# Antibody variants against a FixJ family response regulator

The target is a FixJ family two-component response regulator from Paraburkholderia: MNKQSLASDLMSSRSPSQRQPRASVSGIVWIVDDDESSRLALESLVQSLGYSTETYSLPSDYLAARASHLRTENGVLLSDVRMPGMSGLELLDRLVALGAAPPTIFVSAFPSDALRAQVQSSTAITLLDKPVDAALLKRALGNVGI

The starting antibody Fv, numbered sequentially along each chain, is: VH: QVQLQESGPGLVKPSETLSLTCTVSGFGVSDSSWHWVRQAPGKGLEWLGVILSSGSTNYNTPFTSRLTISVDTSKNQFSLKLSSVTAADTAVYYCARGNFGGFAHWGQGTLVTVSS VL: EIVLTQSPDFQSVTPKEKVTITCRASQSVYGMLHWYQQKPDQSPKLLIKHASIRMSGIPSRFSGSGSGTDFTLTINSLEAEDAATYYCQQSAALPFTFGQGTKLEIK

Modelled complex:
Amino acid sequence: MNKQSLASDLMSSRSPSQRQPRASVSGIVWIVDDDESSRLALESLVQSLGYSTETYSLPSDYLAARASHLRTENGVLLSDVRMPGMSGLELLDRLVALGAAPPTIFVSAFPSDALRAQVQSSTAITLLDKPVDAALLKRALGNVGI
Amino acid sequence: QVQLQESGPGLVKPSETLSLTCTVSGFGVSDSSWHWVRQAPGKGLEWLGVILSSGSTNYNTPFTSRLTISVDTSKNQFSLKLSSVTAADTAVYYCARGNFGGFAHWGQGTLVTVSS
Amino acid sequence: EIVLTQSPDFQSVTPKEKVTITCRASQSVYGMLHWYQQKPDQSPKLLIKHASIRMSGIPSRFSGSGSGTDFTLTINSLEAEDAATYYCQQSAALPFTFGQGTKLEIK
């Protein structure tokens, strides 16, 4: 397991608005969401909780990054469920098949009972309704222990 | 409300195929991932494998050549077949449904004895 | 494969006392660790999911803690009905694995 390249702090250059204050939590959250407005809102929320972020508009791009061994740091996948082409559940299934599935939190707007049941039966940590409650997200990320 | 029930022969001869069915009530079999777990008499729990809602399967390493898990949507069932059994396969077999990685719903278990 | 090692394998305990069972993982399972109780001739019963989340209907004397590699199940003020075998299970990686079990008996 590679040590996080940030050495427990943000080692990359910071934009003043997104990286102040300095977080003591060294974990990264990968955000996969095809909707730009939702993706930016999730990124802002996760950063306000003190985590580093990387965002993806296409689940296939995230899948390729994990498959290449270029992304070996410990982190949490925060993914929308319903996305064109490849759903979040399909993404997780493929990551599991590759042996590269990180701890995963799903988000969804107006999830049906069937969708909740499908997510519940998966290896995901939980499903959060959009718009995401900051306290619920903080608790879910804290329970992972990154 | 979600209930799982294992069924199948309690006695299987060595070298034959162990075949079990889990009947699901209170929930649709196509909308979930389903697991098989076994426990040899007096021993601990051993995870055998899963069938995902996509239909993809993953089997524990010792069983990859002998185990098949499948779904029958018309009967709301999923099943296990374990080929070429020996006395070491004698166990109580459980079907189970995942709850974010844990198992909150289990069948009652069915003892399968492998004996000539 | 992630190995889970429980301690102790066996413990004989006086009612009303506190019981602590540990589970150690061979690599981080984050918080994806679950605890079960199994009584003779019964299916396992999920007590605690994700290290510390008590399932509905489980008495408050049961609690879980830990993350990463070291986890603890605690039974405060043991009752006679708690005599059982307890297992930990991880869901951080396939194959899922269980600890070897801890058998509790009443003195």
């Amino acid at each position: 397991m590679n040590k996080q390249s940030l050495a427990s702090d943000l080692m990359s250059s910071r934009s003043p608005s997104q990286r102040q204050p300095r977080a003591s939590v060294s974990g990264i959250v990968w955000i996969v969401d095809d909707d730009e407005s939702s993706r930016l809102a999730l990124e802002s929320l996760v950063q306000s909780l003190g985590y580093s972020t990387e965002t993806y508009s296409l689940p296939s791009d995230y899948l390729a990054a994990r498959a290449s061994h270029l992304r070996t740091e410990n982190g949490v996948l925060l993914s929308d469920v319903r996305m064109p082409g490849m759903s979040g559940l399909e993404l997780l299934d493929r990551l599991v098949a590759l042996g590269a599935a990180p701890p995963t939190i799903f988000v969804s707007a107006f999830p049906s009972d069937a969708l909740r049941a499908q997510v519940q039966s998966s290896t995901a940590i939980t499903l959060l309704d959009k718009p995401v409650d900051a306290a619920l997200l903080k608790r879910a990320l804290g329970n992972v222990g990154i | 409300q979600v209930q799982l029930q294992e069924s199948g022969p309690g006695l299987v001869k060595p070298s034959e195929t162990l075949s079990l069915t889990c009947t699901v009530s209170g929930f649709g079999v196509s909308d979930s991932s389903w697991h098989w777990v076994r426990q040899a008499p007096g021993k601990g729990l051993e995870w055998l494998g899963v069938i995902l809602s996509s239909g993809s399967t993953n089997y524990n390493t010792p069983f990859t050549s002998r185990l098949t898990i499948s779904v029958d949507t018309s009967k709301n069932q999923f099943s296990l077949k374990l080929s070429s059994v020996t006395a070491a396969d004698t166990a109580v077999y459980y079907c189970a449904r995942g709850n974010f990685g844990g198992f909150a719903h289990w069948g009652q278990g069915t003892l399968v004895t492998v004996s000539s | 494969e992630i190995v889970l090692t429980q301690s102790p394998d066996f413990q004989s305990v006086t009612p009303k006392e506190k019981v602590t069972i540990t589970c150690r993982a061979s690599q981080s399972v984050y918080g994806m660790l679950h605890w079960y109780q199994q009584k003779p001739d019964q299916s396992p019963k999920l007590l605690i999911k994700h290290a510390s989340i008590r399932m509905s209907g489980i008495p408050s004397r049961f609690s879980g803690s830990g993350s990463g590699t070291d986890f603890t199940l605690t039974i405060n003020s043991l009752e006679a009905e708690d005599a059982a075998t307890y297992y930990c299970q991880q869901s951080a990686a396939l194959p899922f694995t269980f600890g070897q079990g801890t058998k509790l008996e009443i003195k």

All structures and effects on binding described here come from computed models of the complex, and none has been measured.

## Heavy-chain N99S

Set against the starting design, the heavy-chain N99S variant is predicted to bind less well. In CDR-H3, asparagine rests against target Q120, whereas the shorter serine hydrogen-bonds to it through both side chain and backbone. Meanwhile, the backbone of heavy-chain S33 loses its hydrogen bond to target S121, which may offset the local gain. The starting design remains the current lead.

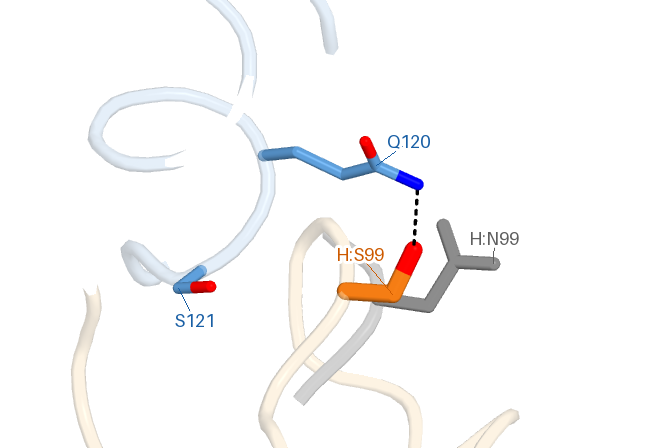
Heavy-chain N99S, with the old side chain in gray, the new one in orange, and target Q120 and S121 in blue. Here and below, any dashes link polar atoms that lie close in one sampled model; the description keeps to bonds found in a majority of the models.

## Heavy-chain D31P/R97L

Heavy-chain D31P/R97L is expected to weaken binding greatly. In the current lead, D31 in CDR-H1 only grazes target A117, Q118 and S121, while R97 in CDR-H3 hydrogen-bonds to the backbone of target A117.

The variant cannot be placed reliably on the target, so its contacts are unknown. Leucine cannot supply arginine's side-chain hydrogen bond, and proline restricts the shape of a loop. Either could be responsible, and neither is kept.

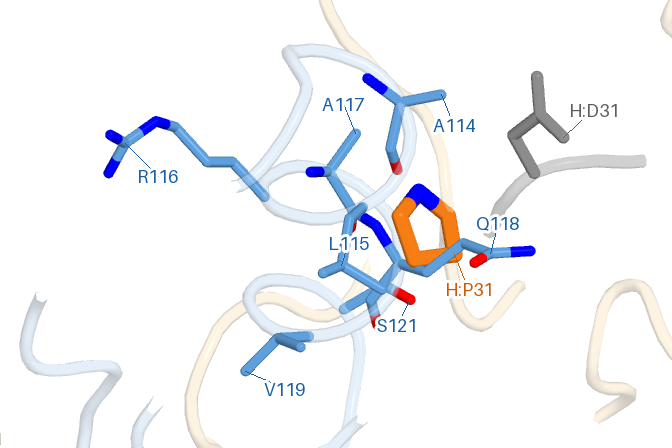
Heavy-chain D31P, superimposed on the earlier design's pose, near target A114, A117, Q118 and S121.

## Light-chain H50V

Predicted binding deteriorates sharply after light-chain H50V. Both histidine and valine at this CDR-L2 position lie against target I125, although heavy-chain S54 loses its hydrogen bond to target D93 in the variant. A small branched side chain may cover the isoleucine less well than a flat ring does, but the contacts do not explain so large an effect. Histidine stays.

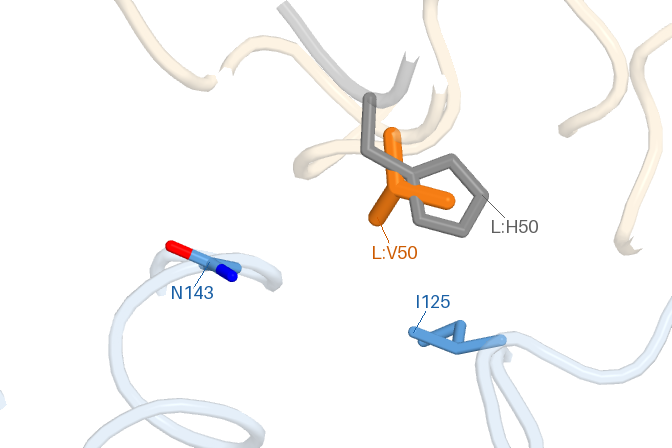
Light-chain H50V beside target I125 and N143.

## Heavy-chain G98L

With heavy-chain G98L in place, the antibody is predicted to bind far more tightly. Glycine at this CDR-H3 position makes only marginal contact with target Q120 and S121. Leucine settles against target S121 and S122, where a helix gives way to a loop, and probably fills space that glycine leaves empty.

The hydrogen bond from heavy-chain S54 to target D93 disappears here too, so it appears to be dispensable. This variant becomes the current lead.

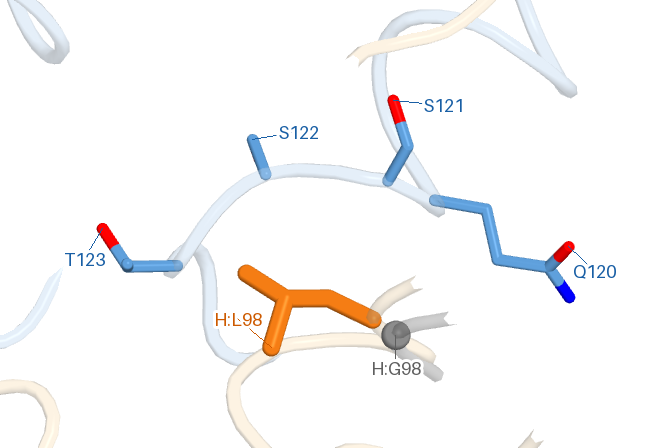
Heavy-chain G98L with target Q120, S121, S122 and T123.

## Heavy-chain D31Q/F100S

Heavy-chain D31Q/F100S seems, in the model, to hurt binding. In the current lead, the F100 ring in CDR-H3 contacts target V119, Q120 and the stretch from A124 to L127. Serine keeps the backbone hydrogen bond with target Q120 and adds bonds to the backbone of A124 and I125, but gives up the ring's broad packing.

Heavy-chain D31, which in this lead touches target A114 and shares a backbone hydrogen bond with Q118, becomes a glutamine that only skims the helix. Lost aromatic packing is a plausible cause, though the two effects cannot be separated. Both substitutions are dropped.

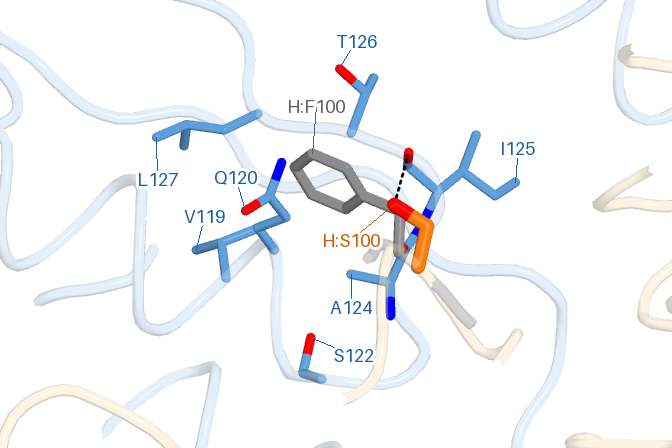
Heavy-chain F100S among target V119, Q120, S122 and A124 to L127.

## Heavy-chain S32A/light-chain F96Y

Compared with the current lead, the heavy-chain S32A/light-chain F96Y variant has far inferior computed binding. Alanine removes the CDR-H1 hydroxyl that hydrogen-bonds to target S121. In CDR-L3, tyrosine meets target T123 as phenylalanine does.

Target S122 also loses both its contact with heavy-chain L98 and its backbone hydrogen bond with heavy-chain G101. This suggests that the pair disturbs the seating of CDR-H3, without showing which substitution does so. Neither is carried forward.

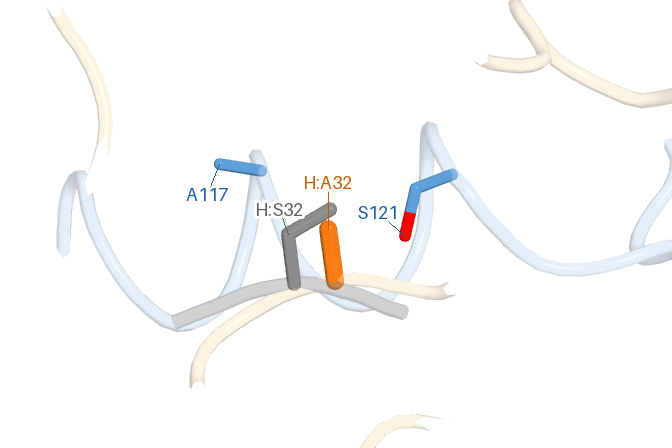
Heavy-chain S32A near target A117 and S121.

## Heavy-chain F27M

Heavy-chain F27M is expected to leave binding about as it is. The CDR-H1 phenylalanine leans on target A117, which methionine scarcely reaches. Close aromatic contact with this small helical side chain therefore seems to contribute little. The current lead keeps F27.

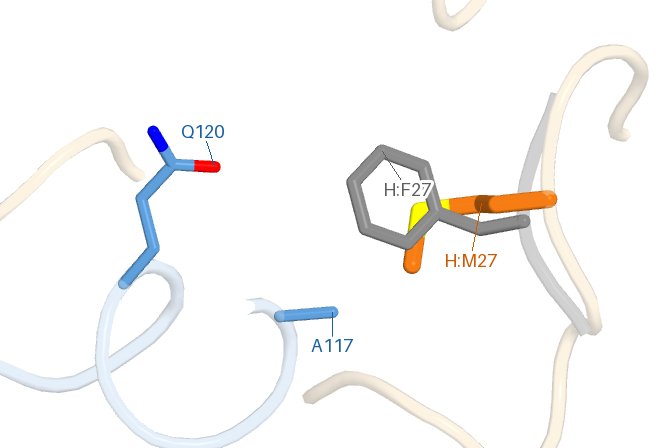
Heavy-chain F27M with target A117 and Q120.

## Heavy-chain N99D

Modelled binding remains comparable after heavy-chain N99D. Aspartate has nearly the shape of asparagine, preserves the contact with target Q120 and adds a hydrogen bond to it. The cost of drawing a charged group partly out of water may cancel the value of that bond. The substitution is not retained.

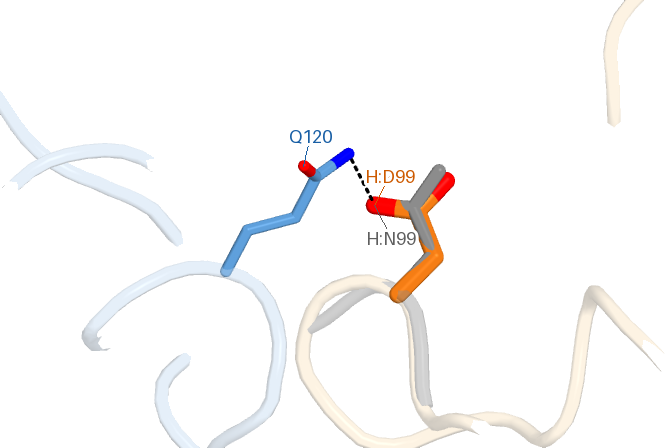
Heavy-chain N99D next to target Q120.

## Heavy-chain S32L/light-chain L94E

Carrying heavy-chain S32L/light-chain L94E, the antibody is predicted to bind much as before. The new CDR-H1 leucine trades a hydrogen bond to target S121 for packing along A117, Q118 and S121. In CDR-L3, glutamate preserves the old leucine's contacts with target V96 and A97, including the backbone hydrogen bond to V96.

Nearby, heavy-chain F100 gains a backbone hydrogen bond with target S122, and light-chain F96 reaches target V96. These exchanges appear to balance, and the current lead is unchanged.

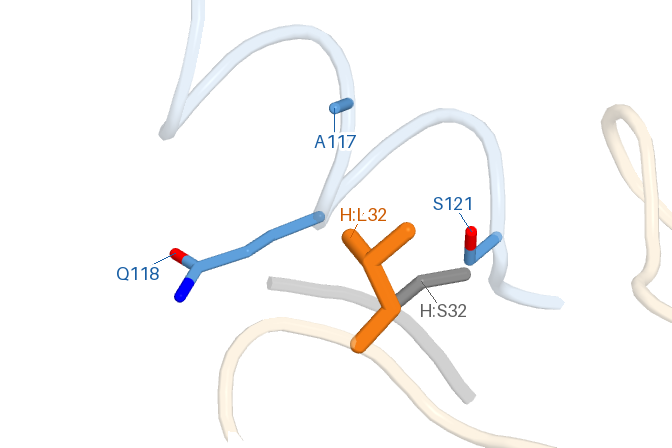
Heavy-chain S32L alongside target A117, Q118 and S121.

## Heavy-chain N99S on the G98L background

Made in the current lead, heavy-chain N99S seems not to matter for predicted binding. Serine again replaces packing against target Q120 with hydrogen bonding. This time heavy-chain S33 does not lose its bond to target S121, perhaps because the neighboring heavy-chain L98 steadies the interface. The cost of a substitution can thus depend on its surroundings. N99 stays.

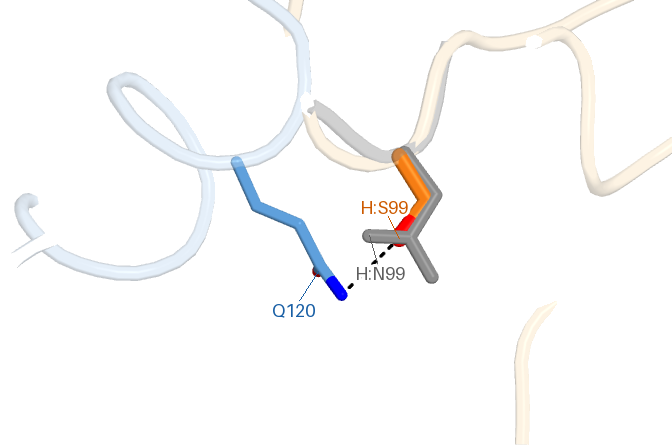
Heavy-chain N99S and target Q120.

## Light-chain Y30N/L94Y

Set against the current lead, the light-chain Y30N/L94Y variant shows superior predicted binding. In CDR-L1, Y30 lies over target P102 and P103. Asparagine keeps the P103 contact and hydrogen-bonds to the backbone of target A101. In CDR-L3, the new tyrosine retains leucine's interactions with target V96 and A97 and adds a hydrogen bond to D93.

The heavy chain gains contacts as well: S53 with target Q118, L98 with target T123, and N58 through a hydrogen bond to target D93. Adding polar bonds while preserving most of the packing probably explains the gain, which belongs to the pair. Both substitutions join heavy-chain G98L in the current lead.

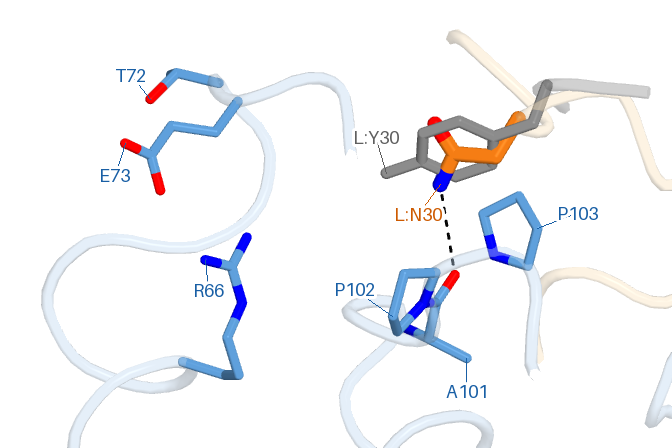
Light-chain Y30N with target residues including A101, P102 and P103.

## Heavy-chain L98I/light-chain A93S

Heavy-chain L98I/light-chain A93S is expected to make little difference to binding. Leucine spans target S121 to T123, while isoleucine, which branches closer to the backbone, retains only the S121 contact. In CDR-L3, alanine and serine both merely brush target V96 and G99. Hydrophobic bulk against target S121 may be what counts most at heavy-chain position 98. Neither substitution is kept.

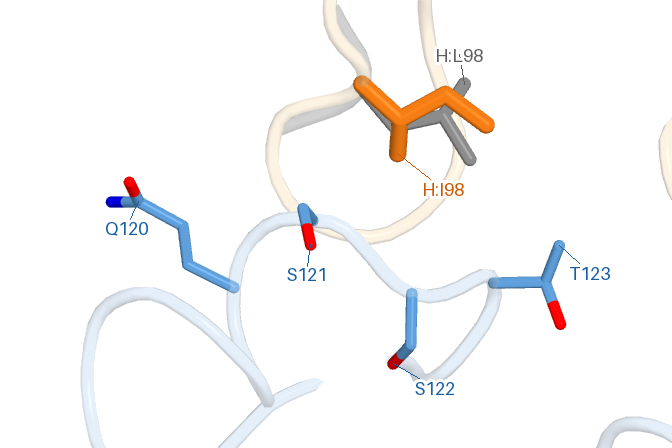
Heavy-chain L98I beside target Q120 to T123.

## Heavy-chain F27T/F100Y

Computed binding stays at a similar level after heavy-chain F27T/F100Y. Threonine largely relinquishes target A117, as methionine does at the same position. Tyrosine reproduces phenylalanine's contacts with target V119, Q120 and A124 to L127, consistent with a site that accepts either ring.

The antibody shifts on the target, with heavy-chain N99 gaining a hydrogen bond to target Q120 and heavy-chain S32 losing its bond to target S121. The current lead stands.

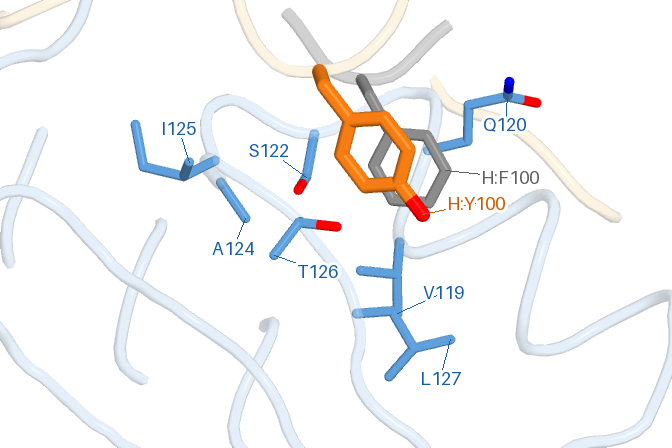
Heavy-chain F100Y among target V119, Q120, S122 and A124 to L127.

## Heavy-chain L52F

Once heavy-chain L52F is introduced, the modelled antibody binds about as tightly as before. Both side chains at this CDR-H2 position press against target D93, but heavy-chain N58 loses its hydrogen bond to that aspartate. A larger nonpolar group probably has little to gain beside a carboxylate. Leucine is retained.

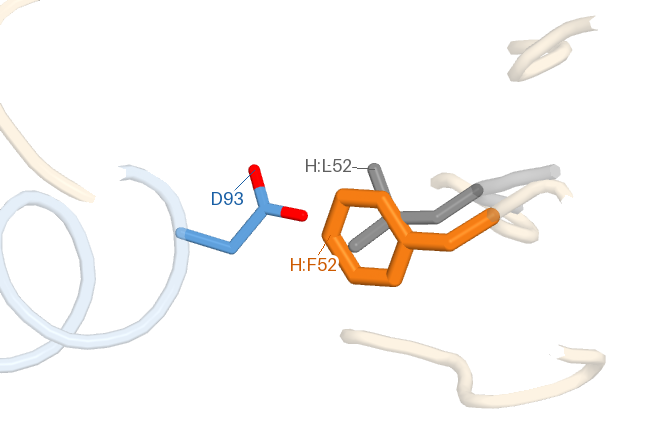
Heavy-chain L52F next to target D93.

## Heavy-chain S32A/S53T

Heavy-chain S32A/S53T appears neutral for predicted binding. Alanine again forfeits the hydrogen bond to target S121, while threonine in CDR-H2 maintains serine's contact with target Q118. Heavy-chain N99 gains a hydrogen bond to target Q120, which may compensate.

Tolerance of S32A here casts suspicion on light-chain F96Y in the earlier pairing, although the backgrounds differ and neither substitution is examined alone. The current lead keeps both serines.

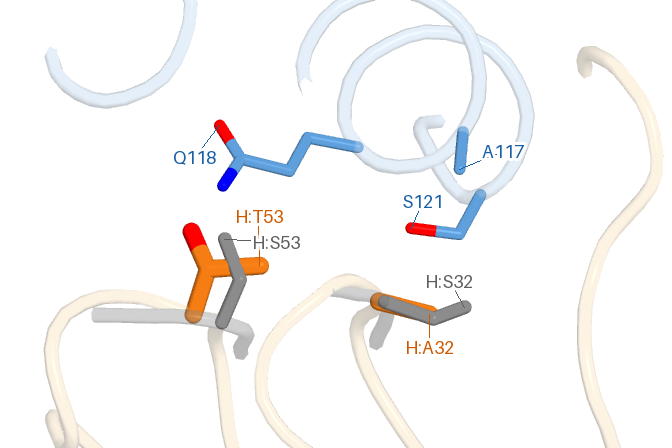
Heavy-chain S32A/S53T with target A117, Q118 and S121.

## Heavy-chain S33H

The heavy-chain S33H variant is practically indistinguishable from the current lead in predicted binding. This CDR-H1 residue hydrogen-bonds to target S121 through its backbone, so the bond survives the change of side chain. Histidine adds packing against target S121 and S122, but heavy-chain S32 loses its bond to S121, suggesting an even trade. The substitution is not adopted.

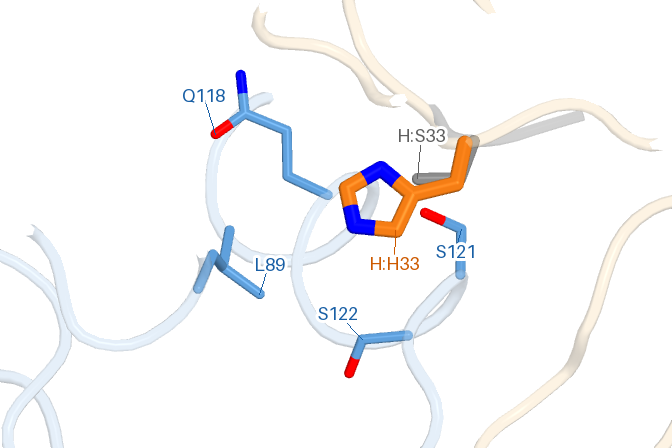
Heavy-chain S33H near target L89, Q118, S121 and S122.

## Heavy-chain G98L with light-chain Y30N/L94Y

The best design overall combines heavy-chain G98L with light-chain Y30N/L94Y. It is predicted to bind far better than the starting design, and its interface is modelled with confidence.

Its sequence is: VH: QVQLQESGPGLVKPSETLSLTCTVSGFGVSDSSWHWVRQAPGKGLEWLGVILSSGSTNYNTPFTSRLTISVDTSKNQFSLKLSSVTAADTAVYYCARLNFGGFAHWGQGTLVTVSS VL: EIVLTQSPDFQSVTPKEKVTITCRASQSVNGMLHWYQQKPDQSPKLLIKHASIRMSGIPSRFSGSGSGTDFTLTINSLEAEDAATYYCQQSAAYPFTFGQGTKLEIK

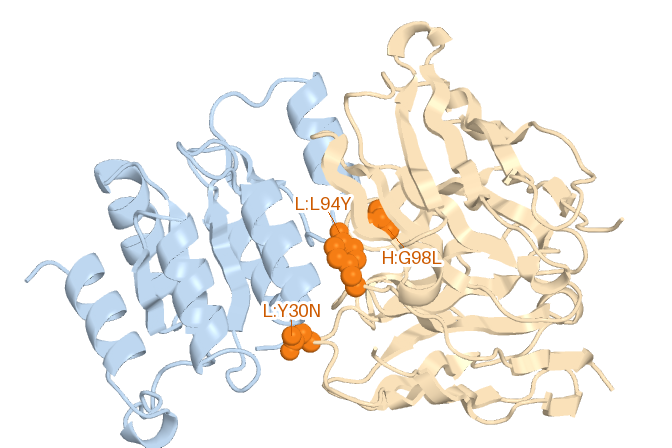
The whole final complex, with the target in pale blue, the antibody in pale orange, and the side chains of heavy-chain L98 and light-chain N30 and Y94 as orange spheres.

## What the target wants from a binder

The predictions favor a CDR-H3 that fits closely over target A117 to L127. Heavy-chain position 98 does best with a bulky aliphatic side chain against target S121, the clearest gain from a single substitution. Heavy-chain position 100 appears to need an aromatic ring, while its backbone and that of G101 hydrogen-bond to target Q120 and S122.

In the light chain, the models favor H50 against target I125, along with the pairing of N30 and Y94. That pair offers hydrogen bonds to target A101 and D93 while still covering P103, V96 and A97. Heavy-chain positions 27, 32, 33, 52 and 53 can accept some change without predicted benefit, as can position 99 once L98 is present.

The predictions argue against glycine at heavy-chain position 98 and valine at light-chain position 50. They also disfavor heavy-chain D31P/R97L, heavy-chain D31Q/F100S and heavy-chain S32A/light-chain F96Y, so keeping heavy-chain D31 and R97 and light-chain F96 is prudent. An extra hydrogen bond is not enough in itself: the computed gains on this surface come where packing is extended, or where new polar contacts accompany it.